# Substitutions in a minibinder against a DUF1934 protein

The target was a DUF1934 domain-containing protein from Paenisporosarcina.

Target sequence: MNTKVKVRLKTTIRQPNEEPEIYELWATGTLIEKDETSYLKYAEVQDDKDVNTTVKMGETEALVLRSGGINMRLPFIKDSEQTGSYDSEYGMLMVTTNTRQMTFEQNEHDGHFVVQYDLDVSGQPVGEYTLEFHYTEGSQ

Starting binder sequence: GELEKQANTILLIALLIIDLGFASDKTFDKLYEMLKEVLDKMDVSQEEKDEFYEKHRRIRRLWRRLQRENERRRRNYN

Co-folded model of the target and the binder:
């Protein structure tokens, strides 16, 4: 089942001993419900390149995939470390997510998915991230 | 060498942060200082070091362009 949605992503980034910083993104996309699993897909047009994002949402497991000139895989398991990857024109990185909190709530018309995690890239701590996805049915 | 690999890794992290959609000015400032620290240790010409700095600046300019495009999307979101 595919539903057209408006997507808002709020990212909060916290570095040690610093005030949090906020980044927000707005897009249109599709909610896909298959086999009792909900996926959020959206595209961004940056310059002349498409970047496609797929988010597998859940209460204990999640996955963020991005593609389109780069390939990125960020797996999340609540209270656990997972290894992902980032592949770009400059090379490839291993990334590690240490997920501290994950919640997923949805109803007929909207949904709210949150994951909070520490990001480590090739052994370098980068920061604490909170991703908040809000999506709402796009038709009137 | 090892120092060159470290410098390239820092540039990759900068690009990753953009592609995650999770970048900030503070993040780029931190990555710049890390890059400078590595380049200061490298026994190569200033011209070679400047190539790394230019790559960092290009990535940061890309991020700022993406912010402006996203702001236009925000205005049209409703």
């Amino acid at each position: 089942m595919n539903t057209k949605v408006k997507v808002r992503l709020k990212t909060t980034i916290r570095q040690p001993n610093e005030e949090p910083e906020i980044y927000e993104l707005w897009a249109t996309g599709t909610l896909i419900e298959k086999d009792e699993t909900s996926y959020l897909k959206y595209a961004e047009v940056q310059d002349d390149k498409d970047v496609n994002t797929t988010v597998k949402m859940g209460e204990t497991e999640a996955l963020v995939l991005r593609s389109g000139g780069i390939n990125m895989r960020l797996p999340f398991i609540k209270d656990s470390e997972q290894t992902g990857s980032y592949d770009s024109e400059y090379g490839m990185l291993m990334v590690t997510t240490n997920t501290r909190q994950m919640t997923f709530e949805q109803n007929e018309h909207d949904g709210h998915f949150v994951v909070q995690y520490d990001l480590d890239v090739s052994g370098q701590p980068v920061g604490e991230y909170t991703l908040e996805f809000h999506y709402t049915e796009g038709s009137q | 060498g090892e120092l060159e690999k470290q410098a390239n890794t820092i540039l990759l992290i900068a690009l990753l942060i953009i592609d995650l959609g999770f970048a900030s000015d503070k993040t780029f400032d931190k990555l710049y200082e890390m890059l400078k620290e590595v380049l200061d240790k490298m026994d190569v010409s200033q011209e070679e070091k400047d190539e790394f700095y230019e790559k960092h600046r290009r990535i940061r300019r890309l991020w700022r362009r993406l912010q402006r495009e996203n702001e236009r999307r925000r205005r049209n979101y409703n």

All structures and outcomes described here were predicted by computation, and none was measured in an experiment.

## Trial 1: L62->M

L62->M, in the binder's third helix, left predicted affinity about the same. Leucine had only grazed target D47, whereas methionine lay against both Q46 and D47. Elsewhere, binder L20 lost touch with target M72, and binder Y77 with target V7. The starting design remained the template, the best design so far and the basis for the next trial.

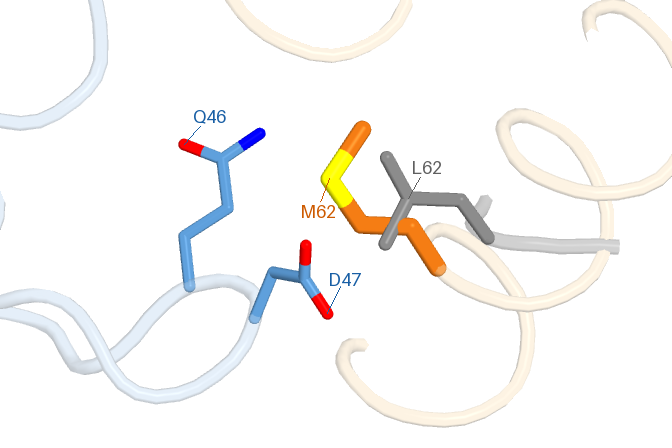
L62->M beside target Q46 and D47, with the old side chain in gray, the new one in orange and target residues in blue. Each close-up shows one of several predicted models, with close polar atoms joined by dashes; the discussion ignores those that don't recur across predictions.

## Trial 2: K30->H

With K30->H in the second helix, computed binding was essentially unchanged. The lysine had formed a hydrogen bond to target Q15, while histidine found no lasting partner, which suggested that this bond contributed little. The template kept its lysine.

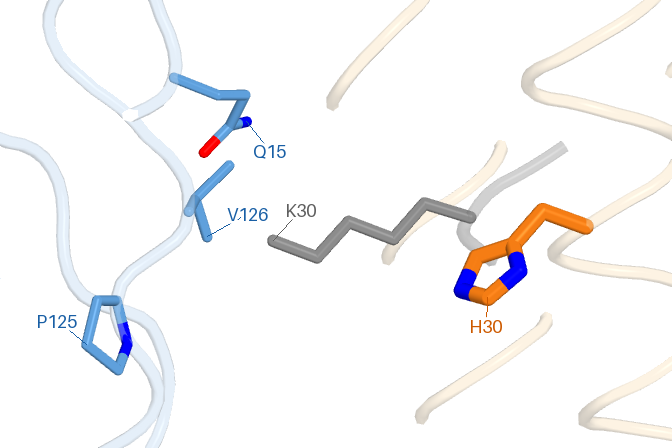
K30->H near target Q15, P125 and V126.

## Trial 3: L20->F

The first-helix substitution L20->F brought neither a predicted gain nor a loss. Phenylalanine kept leucine's contacts with target M72 and L74 and also reached L119. Binder S24 and W63 picked up target Y23, but the backbone hydrogen bond between binder L15 and target Y86 disappeared. This hydrophobic patch seemed to accept a ring without rewarding it, and L20 stayed.

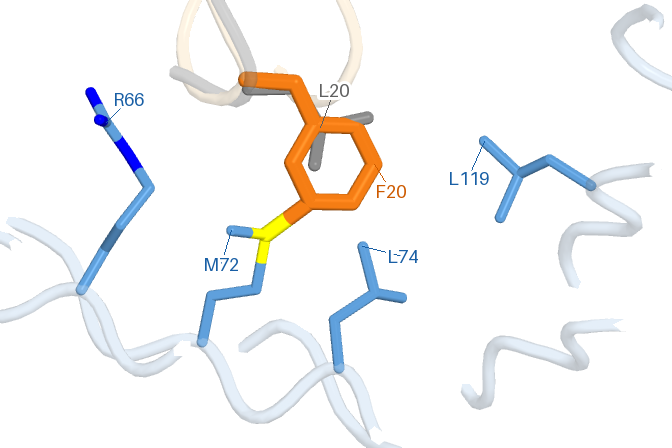
L20->F among target R66, M72, L74 and L119.

## Trial 4: F22->T

F22->T, in the loop after the first helix, was predicted to stabilize the complex. Phenylalanine had rested on target T11, I13 and Y129. Threonine retained T11 and I13, added Y23 and made a backbone hydrogen bond to Y129. Binder T27 also gained a hydrogen bond to target Q15, while binder S24 lost one to target E21. A small polar residue may have let the loop settle better against the target's strands. This variant became the template.

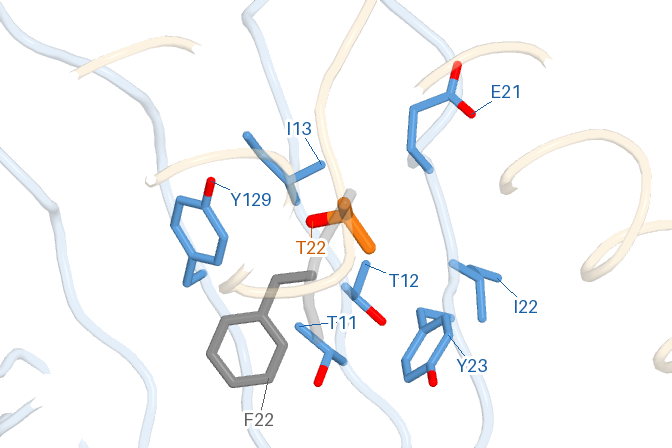
F22->T with target T11, I13, Y23 and Y129.

## Trial 5: L16->H

After L16->H in the first helix, predicted affinity was far lower. Leucine had nestled against target Y86 and L93, but the histidine variant could not be placed reliably on the target. Burying polar ring nitrogens in hydrophobic surroundings was a plausible cause. The substitution was dropped.

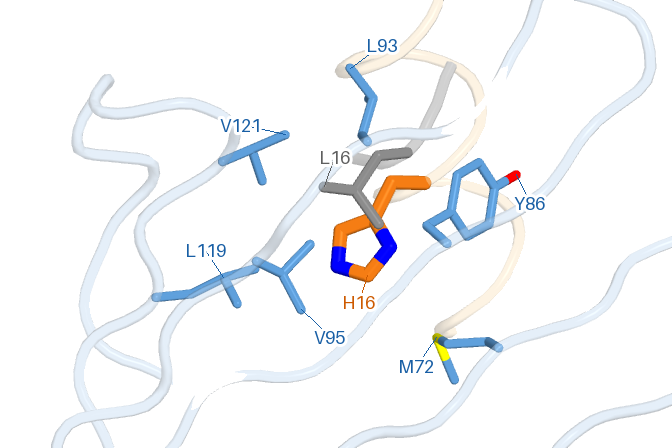
L16->H amid target M72, Y86, L93, V95, L119 and V121.

## Trial 6: L20->Y + M34->L

L20->Y + M34->L, in the first and second helices, produced a large predicted loss. Binder L20 had contacted target M72 and Y129, and binder M34 had contacted target Q124. The variant gave no dependable binding arrangement. Since phenylalanine had been tolerated at position 20, the tyrosine hydroxyl was a suspect, but neither substitution was tested alone. Both were discarded.

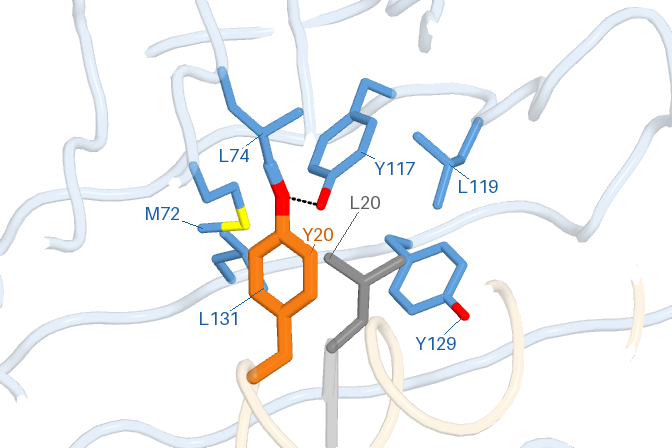
L20->Y with target M72, L74, Y117, L119, Y129 and L131.

## Trial 7: I17->F

The modelled interaction got stronger with I17->F in the first helix. Both side chains leaned on target V126, and the broader ring perhaps covered it better. Nearby, binder D19 gained a salt bridge with target R66, binder L16 reached target V121, and binder L15 recovered its backbone hydrogen bond to target Y86, although binder T22 lost its bond to target Y129. Part of the benefit may therefore have come from reseating the helix. F17 joined the template.

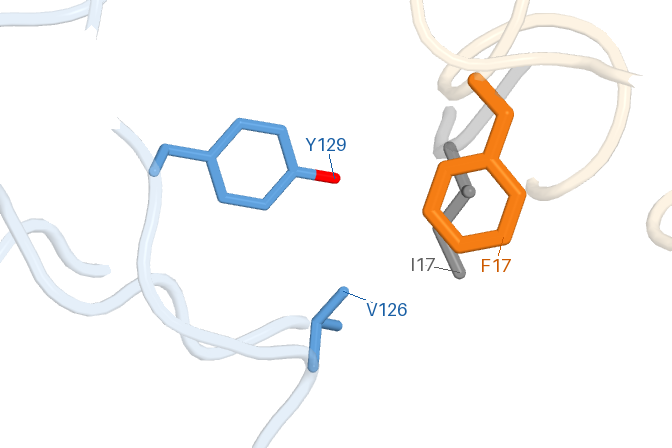
I17->F next to target V126 and Y129.

## Trial 8: L16->Y

L16->Y was predicted to destabilize the complex severely. In this template leucine touched target Y86 and V121, and tyrosine extended that reach to M72, L93, V95 and L119. A wider set of contacts was thus no guarantee of a better design: the hydroxyl may have been costly to bury, or the ring too crowded. The template kept L16.

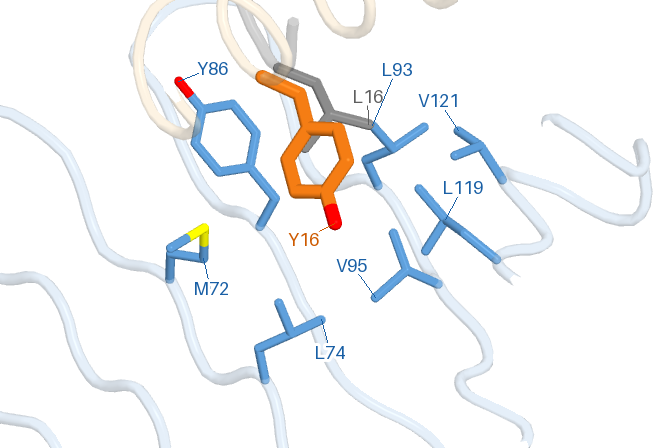
L16->Y surrounded by target M72, Y86, L93, V95, L119 and V121.

## Trial 9: R74->M

With R74->M, late in the third helix, computed binding went down sharply. Methionine lay on target W26 just as arginine had. However, binder R73 lost its hydrogen bond to the W26 backbone, and binder Y77 its backbone hydrogen bond to target K6. Arginine may have helped to position this end of the helix, and it was retained.

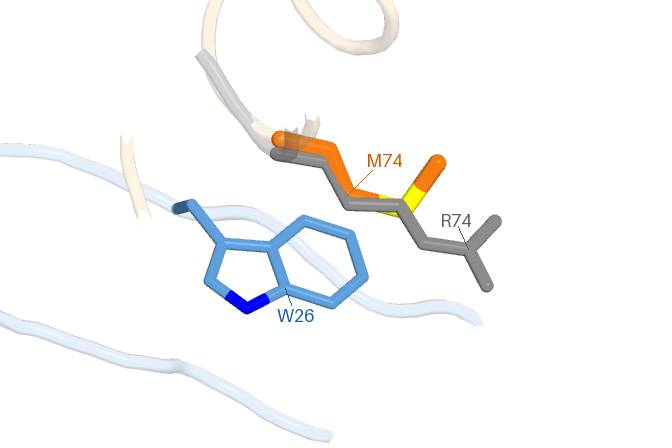
R74->M against target W26.

## Trial 10: L62->M

L62->M, now made on the template carrying F17 and T22, made no appreciable difference to predicted affinity. Leucine and methionine both contacted target Q46 and D47. A new salt bridge between binder R58 and target D47 brought no evident benefit, and the template stood.

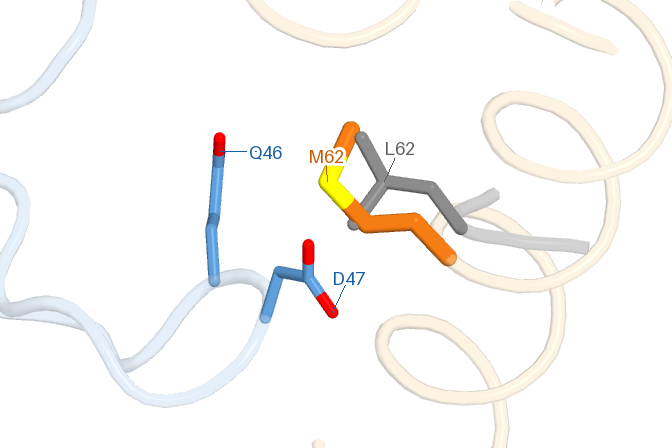
L62->M alongside target Q46 and D47.

## Trial 11: L62->Y + N70->G

The third-helix pair L62->Y + N70->G made the modelled interaction weaker. Tyrosine kept target D47 but lost Q46, and glycine gave up asparagine's hydrogen bonds to the backbone of target E24 and W26. The binder shifted, parting its R73 from target W26 and breaking the salt bridge from its D19 to target R66. Lost anchoring, a more flexible helix or tyrosine's bulk could each have been responsible. Neither substitution was kept.

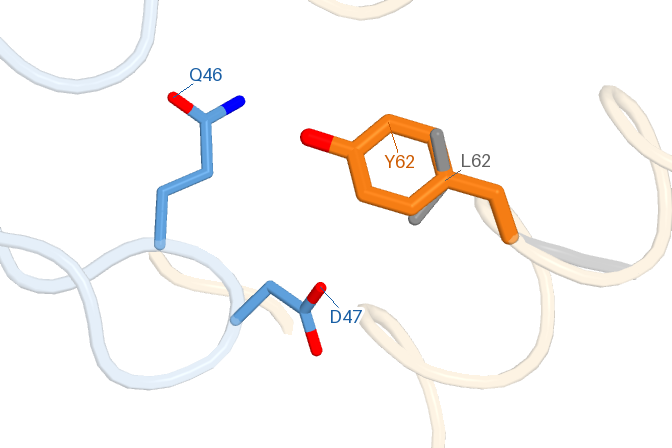
L62->Y near target Q46 and D47, with the old binder superimposed on the new pose.

## Trial 12: R74->F

R74->F gave a large predicted loss. The ring still met target W26, but binder R73 again lost its hydrogen bond to that residue's backbone. Both hydrophobic replacements had now behaved alike, suggesting that arginine's charged end mattered in a way that packing could not replace. R74 stayed in the template.

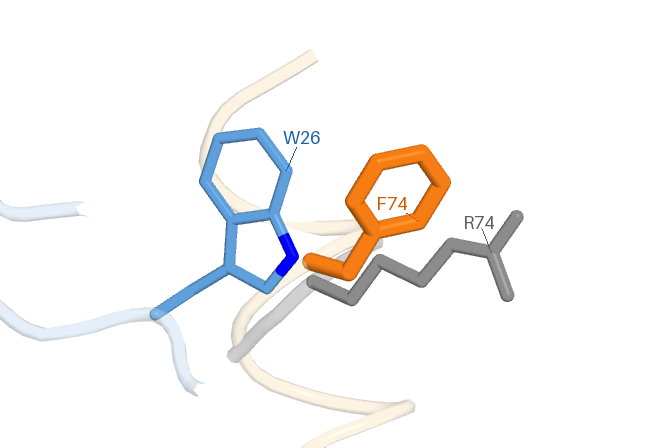
R74->F beside target W26.

## Trial 13: D19->V + R73->G

For D19->V + R73->G, in the first and third helices, predicted affinity was much lower. Valine lay against target R66, I70 and M72 and had a backbone hydrogen bond to R66, but lacked aspartate's salt bridge to R66 and hydrogen bond to Y86. Glycine merely brushed target W26, where arginine had both packed and bonded to the backbone. With polar links removed at both sites, the cost could not be assigned to either. The pair was rejected.

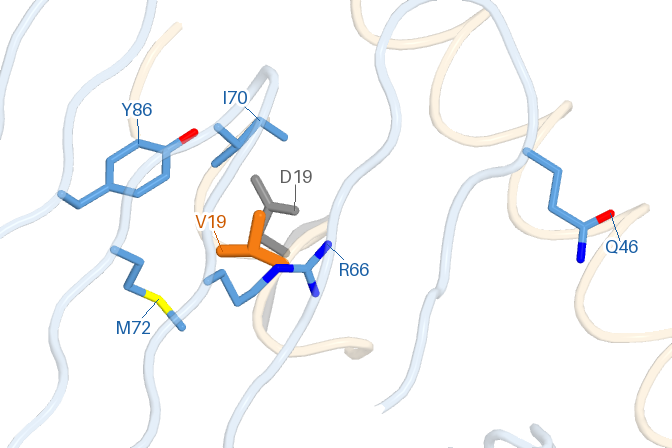
D19->V with target Q46, R66, I70, M72 and Y86.

## Trial 14: G21->N

G21->N, in the loop after the first helix, sent computed binding up. Glycine had scarcely reached target Y23, whereas asparagine rested against L25. No other contacts changed, so the side chain probably helped by filling empty space beside this strand. N21 was carried forward.

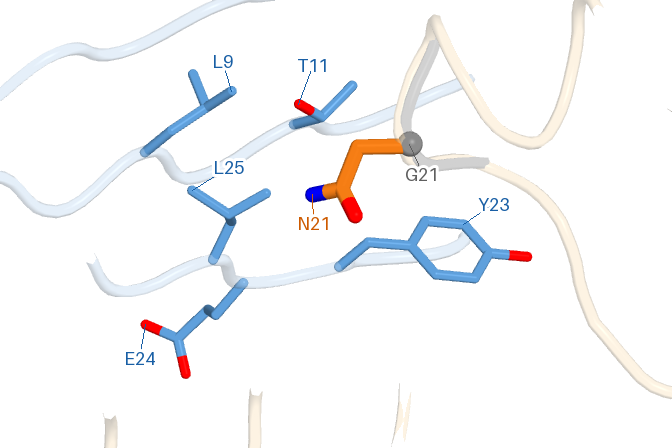
G21->N near target L9, T11, Y23, E24 and L25.

## Trial 15: K55->I

K55->I, in the third helix, was predicted to destabilize the complex. Isoleucine preserved lysine's contact with target Y90, but binder L11 and I59 both lost theirs. The shorter, branched side chain may have disturbed the cluster around that ring. The template was unchanged.

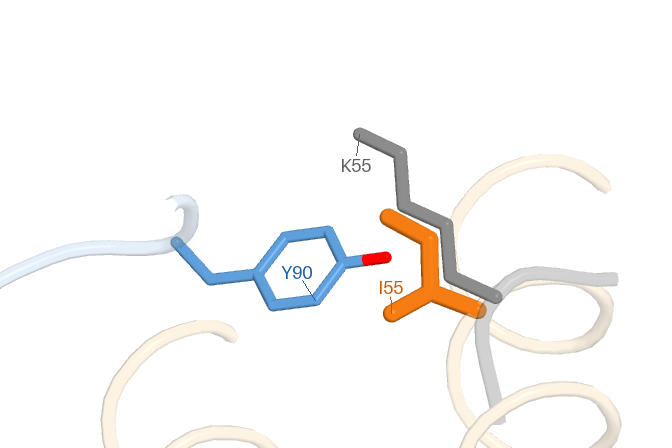
K55->I next to target Y90.

## Trial 16: L12->A + L16->F

Together, L12->A + L16->F yielded a predicted gain. These positions sat a turn apart on the first helix. Alanine kept target Y90 and L93 but released Y86, G91 and M92. Phenylalanine added target M72, L93, V95 and L119 to leucine's Y86 and V121. Binder I13 also gained target L93 and V121, and binder N21 bonded to the backbone of target E24.

Phenylalanine reached the same residues as tyrosine had in trial 8. The different outcome might have reflected the missing hydroxyl, room freed by alanine, or both. The pair entered the template.

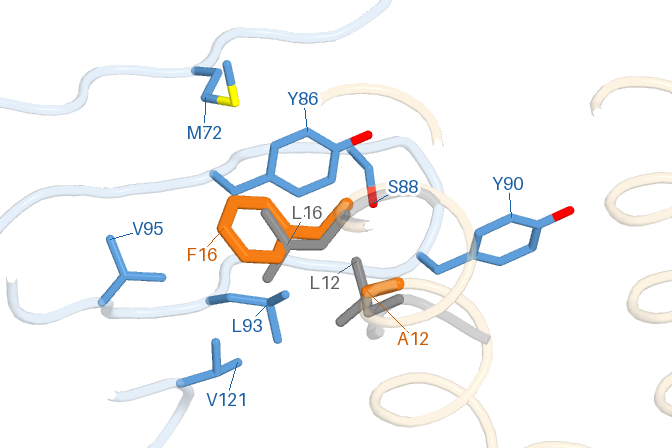
L12->A + L16->F with target M72, Y86, Y90, L93, V95 and V121.

## Trial 17: T22->S + N78->Q

T22->S + N78->Q left the modelled interaction about as strong as before. Serine gave up threonine's packing against target T11 and Y23, kept I13 and Y129, and formed a hydrogen bond to Y129. At the binder's C-terminus, asparagine had lacked a stable partner, and glutamine only skimmed target K6 and Q140. Either small hydroxyl-bearing residue seemed to suit position 22, and the template was retained.

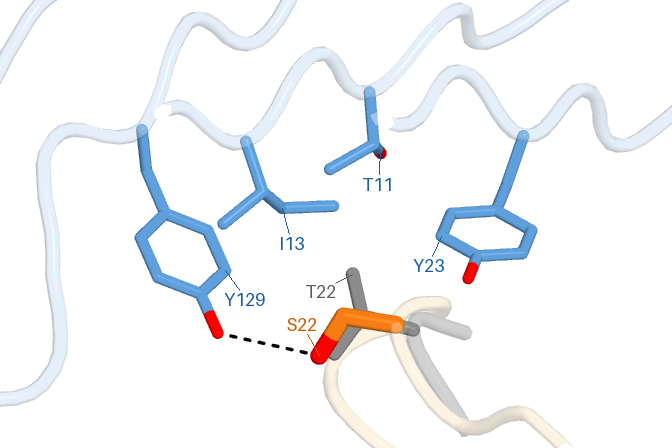
T22->S among target T11, I13, Y23 and Y129.

## The final design: L12->A + L16->F + I17->F + G21->N + F22->T

The best design was the template from trial 16, with a confidently modelled interface and far higher predicted affinity than the start.

Final binder sequence: GELEKQANTILAIALFFIDLNTASDKTFDKLYEMLKEVLDKMDVSQEEKDEFYEKHRRIRRLWRRLQRENERRRRNYN

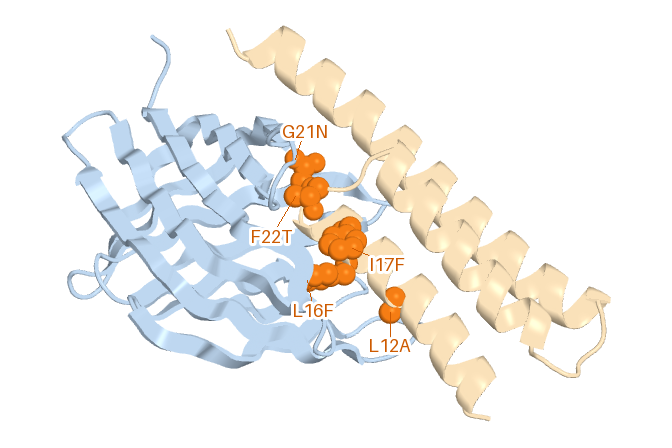
The final complex, with the target in pale blue, the binder in pale orange and side chains that differ from the start as orange spheres.

## What the predictions favored

The predictions favored a hydrophobic face on the binder's first helix. Binder F16, paired with a small A12, filled the patch around target M72, Y86, L93 and V121, while binder F17 covered target V126 and binder L20 met target M72 and Y129. At the edge, acidic binder D19 engaged target R66 and Y86. In the binder's loop, asparagine was preferred to glycine at position 21, and a small polar residue to phenylalanine at 22.

On the third helix, the favored designs kept polar side chains: binder K55 against target Y90, N70 and R73 bonded to the backbone of the target's E24 to W26 strand, and binder R74 against target W26. Binder positions 30 and 62 were indifferent to histidine and methionine, respectively.

The predictions argued against histidine or tyrosine at binder position 16, methionine or phenylalanine at 74, and isoleucine at 55. Tyrosine at 20 and the removal of D19, N70 or R73 also looked unfavorable, although that evidence came only from paired substitutions.